Substitutions in an antibody Fv modelled against a Microgenomates nucleotidyltransferase domain

The starting design is an antibody Fv whose loops sit on a largely acidic surface of a polymerase beta nucleotidyltransferase domain-containing protein from the Microgenomates group. All structures and outcomes here are computed, not measured.

Target: MNINIDTKKLQDICETYDISYLGLFGSYAIGQEREDSDVDLLVDFNNTKSLLEKGRVLIELQNLFNREVDLVSRKNIKPSLKPFINNQLITLYGEK

Starting design: VH: EVQLQQSGTVLARPGASVKMSCKASGYDFTGSYMHWVKQRPGQGLEWIGTIKASNGKTSYNQKFKGKAKLTAVTSASTAYMEVSSLTNEDSAVYYCTRRHVTVRGIRTYWGQGTSVTVSS VL: DVLMTQTPLSLPVSLGDQASISCRSSQSVVRYNGKSYLEWYLQKPGQSPKLLIYKASNRLSGVPDRFSGSGSGTDFTLKISRVEAEDLGVYYCFQYLKGYTFGGGTKLEIK

Predicted starting complex, target first:
């Protein structure tokens, strides 16, 4: 994993928004990132979140990573993407 | 303030080599990549390659493998490109450029260009 | 290799006209998330290229709202609603999903 982030801030975000799982996938997870690569994150929540709340989560995570984040909800994964994501997933918070 | 200052105009003979520089300031050069772009007079832009400053790892457009060599000296915050076996086709302006992702999208920074003229 | 084809090569306009520039990639430049890794640059005479639009449709801060980008997959368009003198120059599309490739350029010039 080739990302340096504030672990305390990550925990604060996850606790504030009741995140049950946060995982890294994509180029940053497999060490193939370029400086212009986005960060790909898989998220699961303990409860249903509004679009506004999900938008706030996205903003907080983009500030944490200091770059554009692509946030994918576990509930909304396209079946064709599941093998791609599951094969490379690195846990940042919570349990799979 | 991010700045990329390139070395000056070069007049060169066929068969020679030229090494041009790109001095970076205003950001963490060591943790970044540098890209190089060629533009012949009156023609479009061509991506040459990129180098990661911290470890010198390079990626080249296949067209420029063996023609261009990218290096970086982190203590001087300077990237270099050497173009070898010069021909008239190598007469161009060469840009260094940085691509930087922020929370507000991508920012690009370009040097002023180094003009290379190869006399026939 | 992803090839980027721009049309037209030259686009003569009168000031105040609408301009439309097309860019076609030989392969999709869209990721799973639906985002297109396509940019638009303007190079004015004697200057370095400047980024205008990223991810196909997002204007950089400071770029006038008369510029708009659209498209997805392999077909992309840059539109200028009312051309001003400072808009003249050569426009390039650029993909960065699979390596890095510029289009051939479209020269926006006065009739």
């Amino acid at each position: 994993m080739n990302i340096n982030i504030d672990t305390k801030k990550l925990q604060d975000i996850c606790e504030t928004y009741d995140i049950s799982y946060l995982g890294l996938f994509g180029s940053y997870a497999i060490g193939q990132e370029r400086e212009d690569s986005d960060v790909d994150l898989l998220v699961d929540f303990n409860n249903t979140k509004s679009l506004l709340e999900k938008g706030r989560v996205l903003i907080e995570l983009q500030n944490l990573f200091n770059r554009e984040v692509d946030l994918v909800s576990r509930k909304n994964i396209k079946p064709s993407l599941k093998p791609f994501i599951n094969n490379q997933l690195i846990t940042l918070y919570g349990e799979k | 303030e991010v700045q990329l200052q390139q070395s000056g105009t070069v007049l060169a003979r066929p068969g020679a080599s030229v090494k041009m520089s790109c001095k970076a300031s205003g950001y963490d050069f060591t943790g970044s990549y540098m890209h190089w772009v060629k533009q012949r007079p009156g023609q479009g832009l061509e991506w040459i390659g990129t180098i990661k400053a911290s470890n010198g790892k390079t990626s080249y457009n296949q067209k420029f493998k063996g023609k261009a060599k990218l290096t970086a000296v982190t203590s001087a915050s300077t990237a270099y490109m050497e173009v070898s076996s010069l021909t008239n086709e190598d007469s161009a302006v060469y840009y260094c450029t940085r691509r930087h992702v922020t929370v507000r999208g991508i920012r690009t920074y370009w040097g002023q260009g180094t003009s290379v003229t190869v006399s026939s | 290799d992803v090839l980027m084809t721009q049309t037209p090569l030259s686009l003569p306009v009168s000031l105040g006209d609408q301009a439309s520039i097309s860019c076609r990639s030989s392969q999709s430049v869209v990721r799973y998330n639906g985002k297109s890794y396509l940019e638009w640059y303007l190079q004015k005479p004697g200057q370095s290229p400047k980024l205008l639009i990223y991810k196909a449709s997002n204007r950089l801060s400071g770029v006038p709202d008369r510029f708009s980008g659209s498209g997805s997959g392999t077909d992309f368009t840059l539109k200028i609603s009312r051309v001003e003198a400072e808009d003249l120059g050569v426009y390039y599309c650029f993909q960065y999903l699979k390596g890095y490739t510029f289009g051939g350029g479209t020269k926006l010039e006065i009739k």

Numbering is sequential along the heavy chain (HC) and light chain (LC), and residues without a chain label belong to the target. HC Tyr33, HC Arg98, HC Arg99 and LC Tyr100 gather around the target's Arg34–Asp36 loop. The first two LC loops face Asp38, Asp40, Glu68 and Asp70, while LC Tyr32 reaches a hydrophobic patch around Phe25.

Variant 1. HC Y33F with LC Y37I is predicted to be strongly detrimental. HC Tyr33 lies against Arg34 and Glu35, and LC Tyr37 hydrogen-bonds to Asp38. Both replacements lack a hydroxyl, but the variant cannot be placed reliably, leaving the cause unresolved.

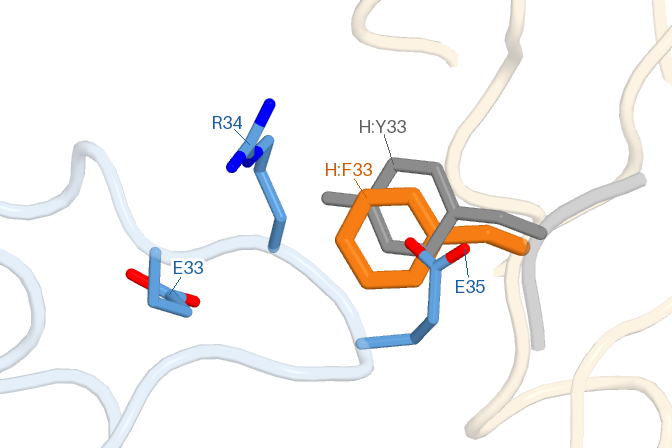
HC Y33F beside target Glu33, Arg34 and Glu35, with the old side chain gray, the new one orange and target residues blue. The close-ups each come from a single predicted structure, whose polar contacts are dashed; the text goes by what most predictions agree on, which may be fewer bonds.

Variant 2. Combining HC S32V, HC R99T and LC Y100R strongly disfavors binding in the prediction. The original side chains provide a hydrogen bond to Glu35, a salt bridge to Asp36 and a hydrogen bond to Asp36, respectively. No dependable pose emerges, plausibly because several anchors on one loop change together.

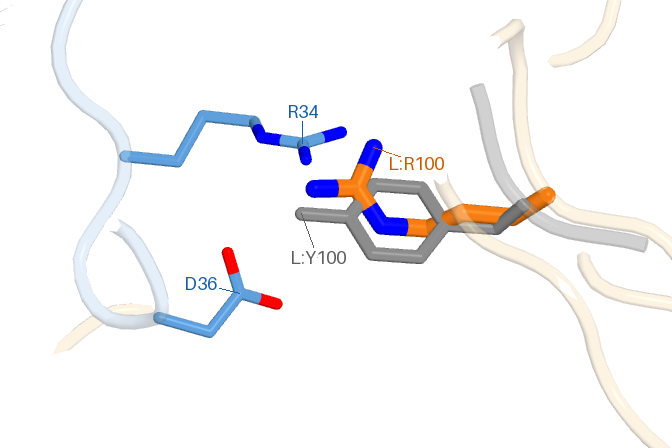
LC Y100R, overlaid on the earlier pose, with target Arg34 and Asp36.

Variant 3. With LC Y37T and LC G99W, the binder is expected to stick about as tightly as before. LC Tyr37's hydrogen bond and LC Lys55's salt bridge to Asp38 disappear, but LC Arg31 pairs with that residue, perhaps compensating. LC Trp99, like the glycine, only grazes Arg34. The starting design is retained.

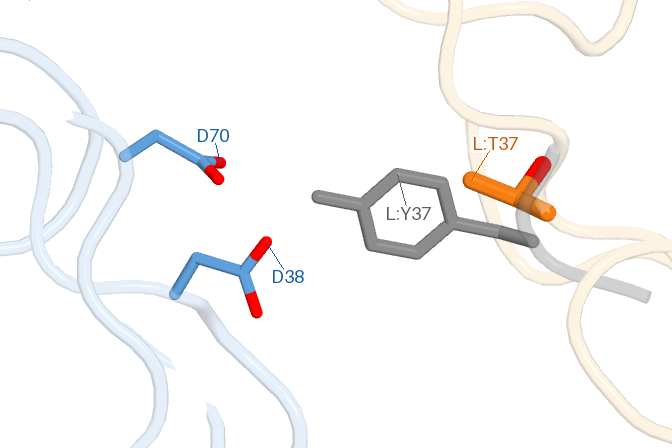
LC Y37T with target Asp38 and Asp70.

Variant 4. When HC H100Y is applied, modelled binding strengthens. The histidine hardly reaches Glu35, whereas the larger tyrosine ring packs against it. This probably outweighs LC Lys35 losing its salt bridge to Glu68 and its packing on Asp70. The variant becomes the best design so far.

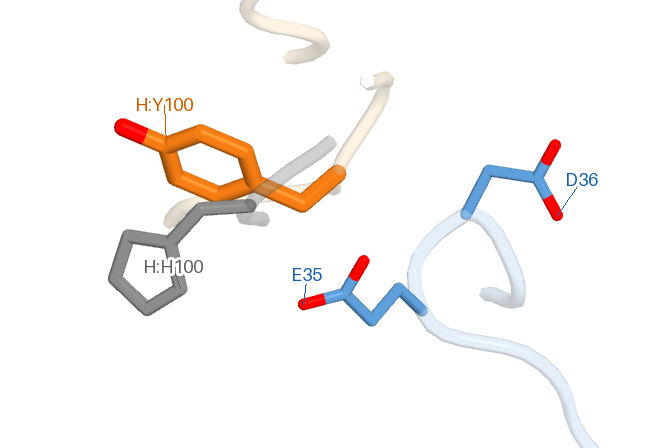
HC H100Y with target Glu35 and Asp36.

Variant 5. HC R99T with HC V101I is computed to be highly detrimental. HC Arg99 and HC Val101 both rest against Asp36, and no reliable pose survives their replacement. Losing the arginine's salt bridge, as in variant 2, is a likely cause, although R99T is never tested alone.

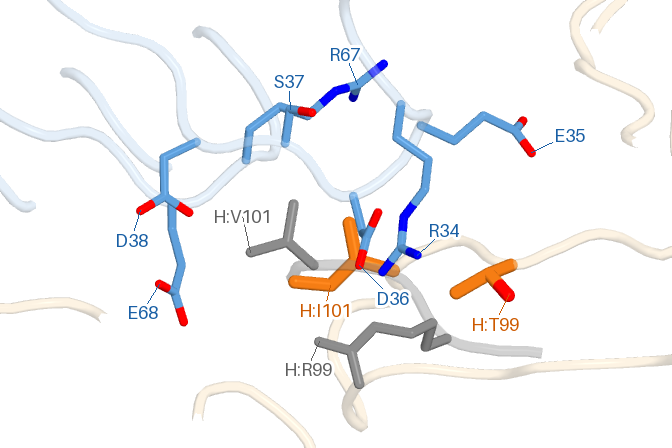
HC V101I and HC R99T with target Arg34 through Asp38, Arg67 and Glu68.

Variant 6. Together, HC Y100S, HC T102F and HC V103T weigh heavily against predicted binding. The original residues pack on Glu35, pair with the Glu68 backbone, and contact Gln62, Asn66 and Arg67, respectively. Without a trustworthy pose, their contributions cannot be separated.

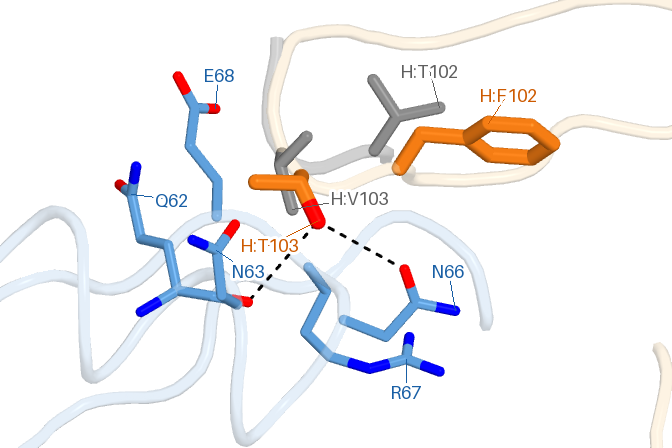
HC V103T and HC T102F with target Gln62, Asn66, Arg67 and Glu68.

Variant 7. Put simply, HC T102P is predicted to make the binder stick far less tightly. HC Thr102 forms a backbone-to-backbone hydrogen bond with Glu68, while the proline only brushes Arg67 and Glu68. Proline has no amide hydrogen and restricts backbone shape, either of which could break this pairing.

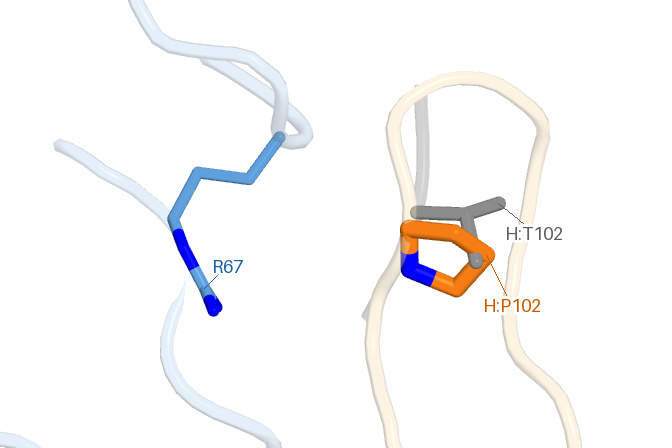
HC T102P with target Arg67.

Variant 8. When HC G31R, HC I106M and LC Y32F are applied, predicted binding stays about the same. HC position 31 remains marginal to Glu35, and methionine packs on Asp36 as isoleucine does. LC Phe32 keeps Phe25 and Asp40 and trades Phe84 for Val72 and Leu81, suggesting that the hydroxyl is dispensable. None is carried forward.

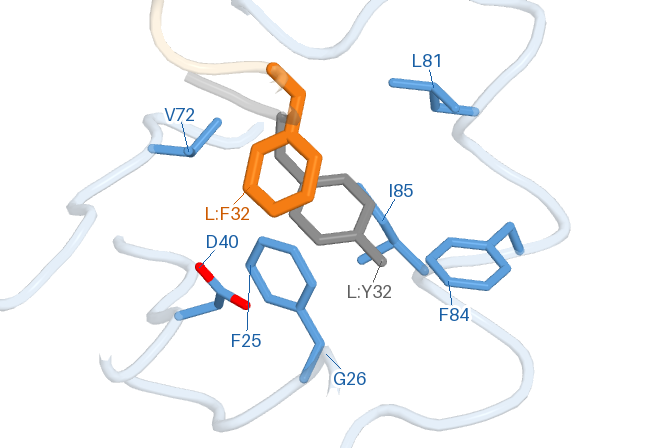
LC Y32F with target Phe25, Asp40, Val72, Leu81 and Phe84.

Variant 9. LC Y32S, LC K55S and LC Y96F are jointly predicted to be very detrimental. Serines replace both the ring on the hydrophobic patch and the lysine bridging Asp38 and Glu68, while the tyrosine against Asp36 loses its hydroxyl. The pose is too uncertain to show which matters.

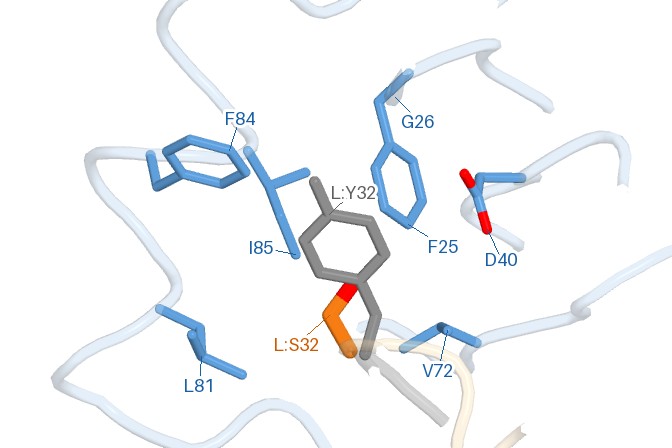
LC Y32S, overlaid on the earlier pose, with target Phe25, Asp40 and Phe84.

Variant 10. The combination of HC V101T, HC V103P and LC Y32L favors binding in the model. HC Thr101 keeps valine's backbone bond to Glu35 and adds hydrogen bonds to the Glu68 backbone and side chain, as its hydroxyl allows. HC Pro103 adds a backbone hydrogen bond to Gln62. LC Leu32 contacts Ile85 instead of Phe25, Asp40 and Phe84. The credit cannot be divided, and all three enter the best design so far.

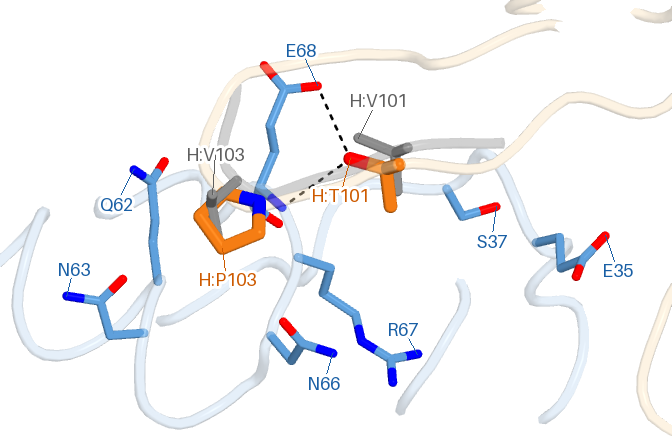
HC V101T and HC V103P with target Glu35, Gln62, Asn66, Arg67 and Glu68.

Variant 11. With HC Y33H, HC T102N and LC Y37L, the binder is expected to hold much less tightly. HC His33 keeps Glu35 but loses tyrosine's packing on Arg34 and hydrogen bond to the Glu33 backbone. LC Leu37 leaves Asp38, while HC Asn102 preserves the Glu68 pairing. Since variant 3 tolerates losing LC Tyr37, HC Y33H is the likelier cause, though the backgrounds differ.

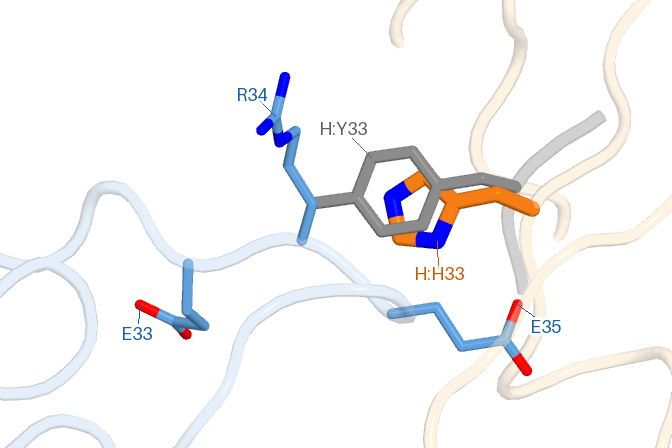
HC Y33H with target Glu33, Arg34 and Glu35.

Variant 12. When LC Y54N and LC L97A are applied, modelled binding strengthens. The original residues only skim Glu68 and Arg34, respectively, and the smaller replacements make no steady contact, so direct contacts do not explain the gain. The loops may settle differently: LC Asn33 now packs on Phe25 and Asp40, and HC Arg99 on Asp36, while HC contacts with Arg67 recede. This becomes the best design so far.

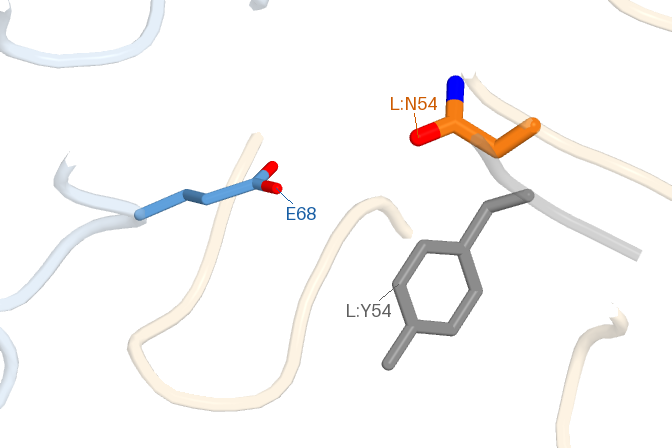
LC Y54N with target Glu68.

Variant 13. Reverting with HC T101V and LC L32Y is predicted to be detrimental. LC Tyr32 adds Leu81, Phe84 and Gln88 to leucine's contacts with Phe25 and Ile85. HC Val101 adds Arg67 and keeps the other contacts of threonine, which in this background already lacks its Glu68 hydrogen bonds. The broader contacts leave the decline unexplained.

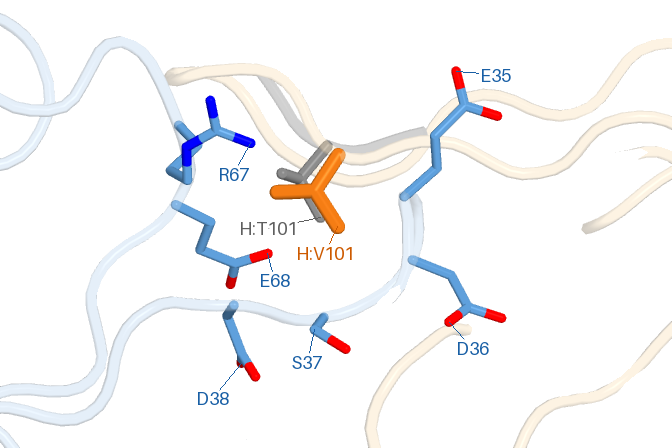
HC T101V with target Glu35, Asp36, Arg67 and Glu68.

Variant 14. Introducing HC P103H, LC N33R and LC K35Q sharply disfavors computed binding. LC Arg33 packs on Val72, abandoning asparagine's hydrogen bonds to Asp40 and Asp70, and neutral LC Gln35 loses the Asp70 salt bridge. HC His103 trades the Gln62 hydrogen bond for one to Asn66. Releasing the aspartates probably accounts for much of the loss.

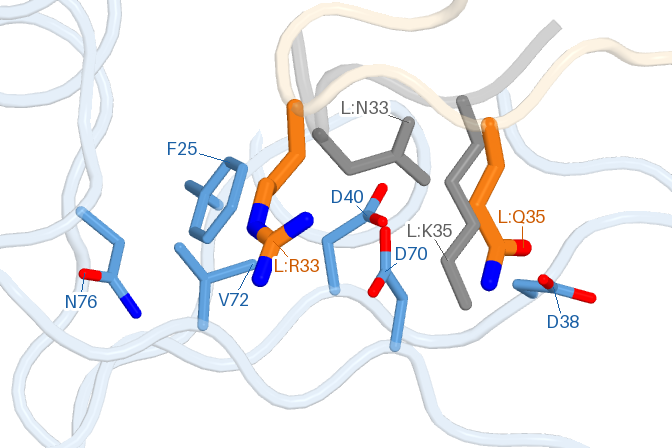
LC N33R and LC K35Q with target Phe25, Asp38, Asp40, Asp70 and Val72.

Variant 15. With HC T102S, LC L32A and LC Y37W, the binder is predicted to stick less tightly. HC Ser102 retains the Glu68 pairing. LC Ala32 reaches Phe25 but not Ile85, and LC Trp37 packs on Ser37 and Asp38 without tyrosine's hydrogen bond. Either LC change could contribute.

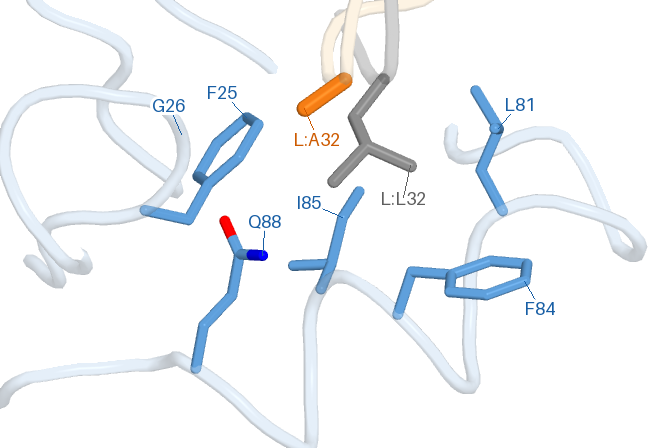
LC L32A with target Phe25, Leu81, Phe84 and Ile85.

Variant 16. When HC P103S is applied, predicted binding is essentially unchanged. Serine loses the packing on Asn66 but keeps both packing and the backbone hydrogen bond with Gln62, so the proline ring appears unnecessary. The substitution is not carried forward.

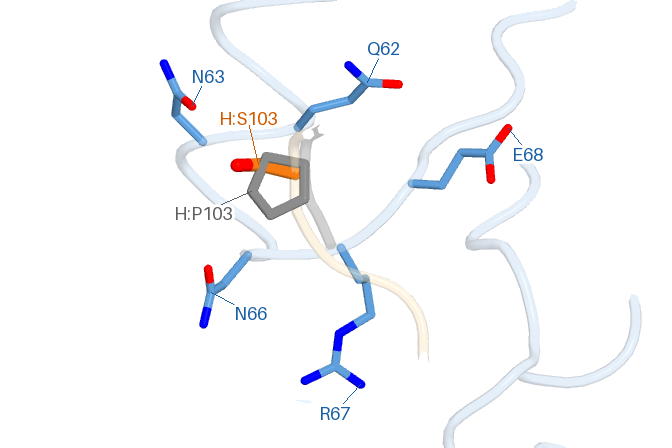
HC P103S with target Gln62 and Asn66.

The best design overall is variant 12, carrying HC H100Y, V101T and V103P and LC Y32L, Y54N and L97A. Its interface is modelled with confidence, and its predicted binding is far better than that of the starting design.

Final design: VH: EVQLQQSGTVLARPGASVKMSCKASGYDFTGSYMHWVKQRPGQGLEWIGTIKASNGKTSYNQKFKGKAKLTAVTSASTAYMEVSSLTNEDSAVYYCTRRYTTPRGIRTYWGQGTSVTVSS VL: DVLMTQTPLSLPVSLGDQASISCRSSQSVVRLNGKSYLEWYLQKPGQSPKLLINKASNRLSGVPDRFSGSGSGTDFTLKISRVEAEDLGVYYCFQYAKGYTFGGGTKLEIK

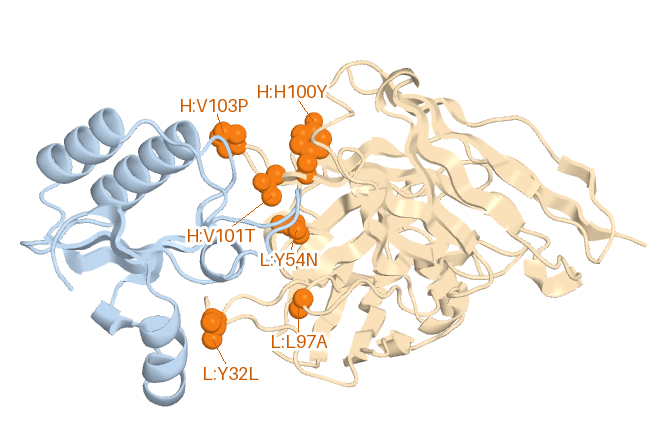
The final complex, with the target pale blue, the binder pale orange and side chains that differ from the start as orange spheres.

The predictions favor a binder that meets this target's acidic residues with positive charges and hydrogen-bond donors. HC Arg98 and HC Arg99 pair with Glu35 and Asp36, LC Lys55 with Asp38 and Glu68, and LC Lys35 with Asp70, while LC Asn33 bonds to Asp40 and Asp70. Tyrosines at HC 33, HC 100, LC 96 and LC 100 cover the Arg34–Asp36 loop, with HC 100 the only individually demonstrated gain.

HC 101–103 needs a backbone able to hydrogen-bond with Glu35, Glu68 and Gln62, which Thr-Thr-Pro or Thr-Thr-Ser provides. The favored combinations also place leucine at LC 32, against Phe25 and Ile85, and smaller residues at LC 54 and LC 97. The predictions argue against proline at HC 102 and, from combined substitutions only, against replacing HC Tyr33, HC Arg99 or the polar LC residues facing Asp40 and Asp70.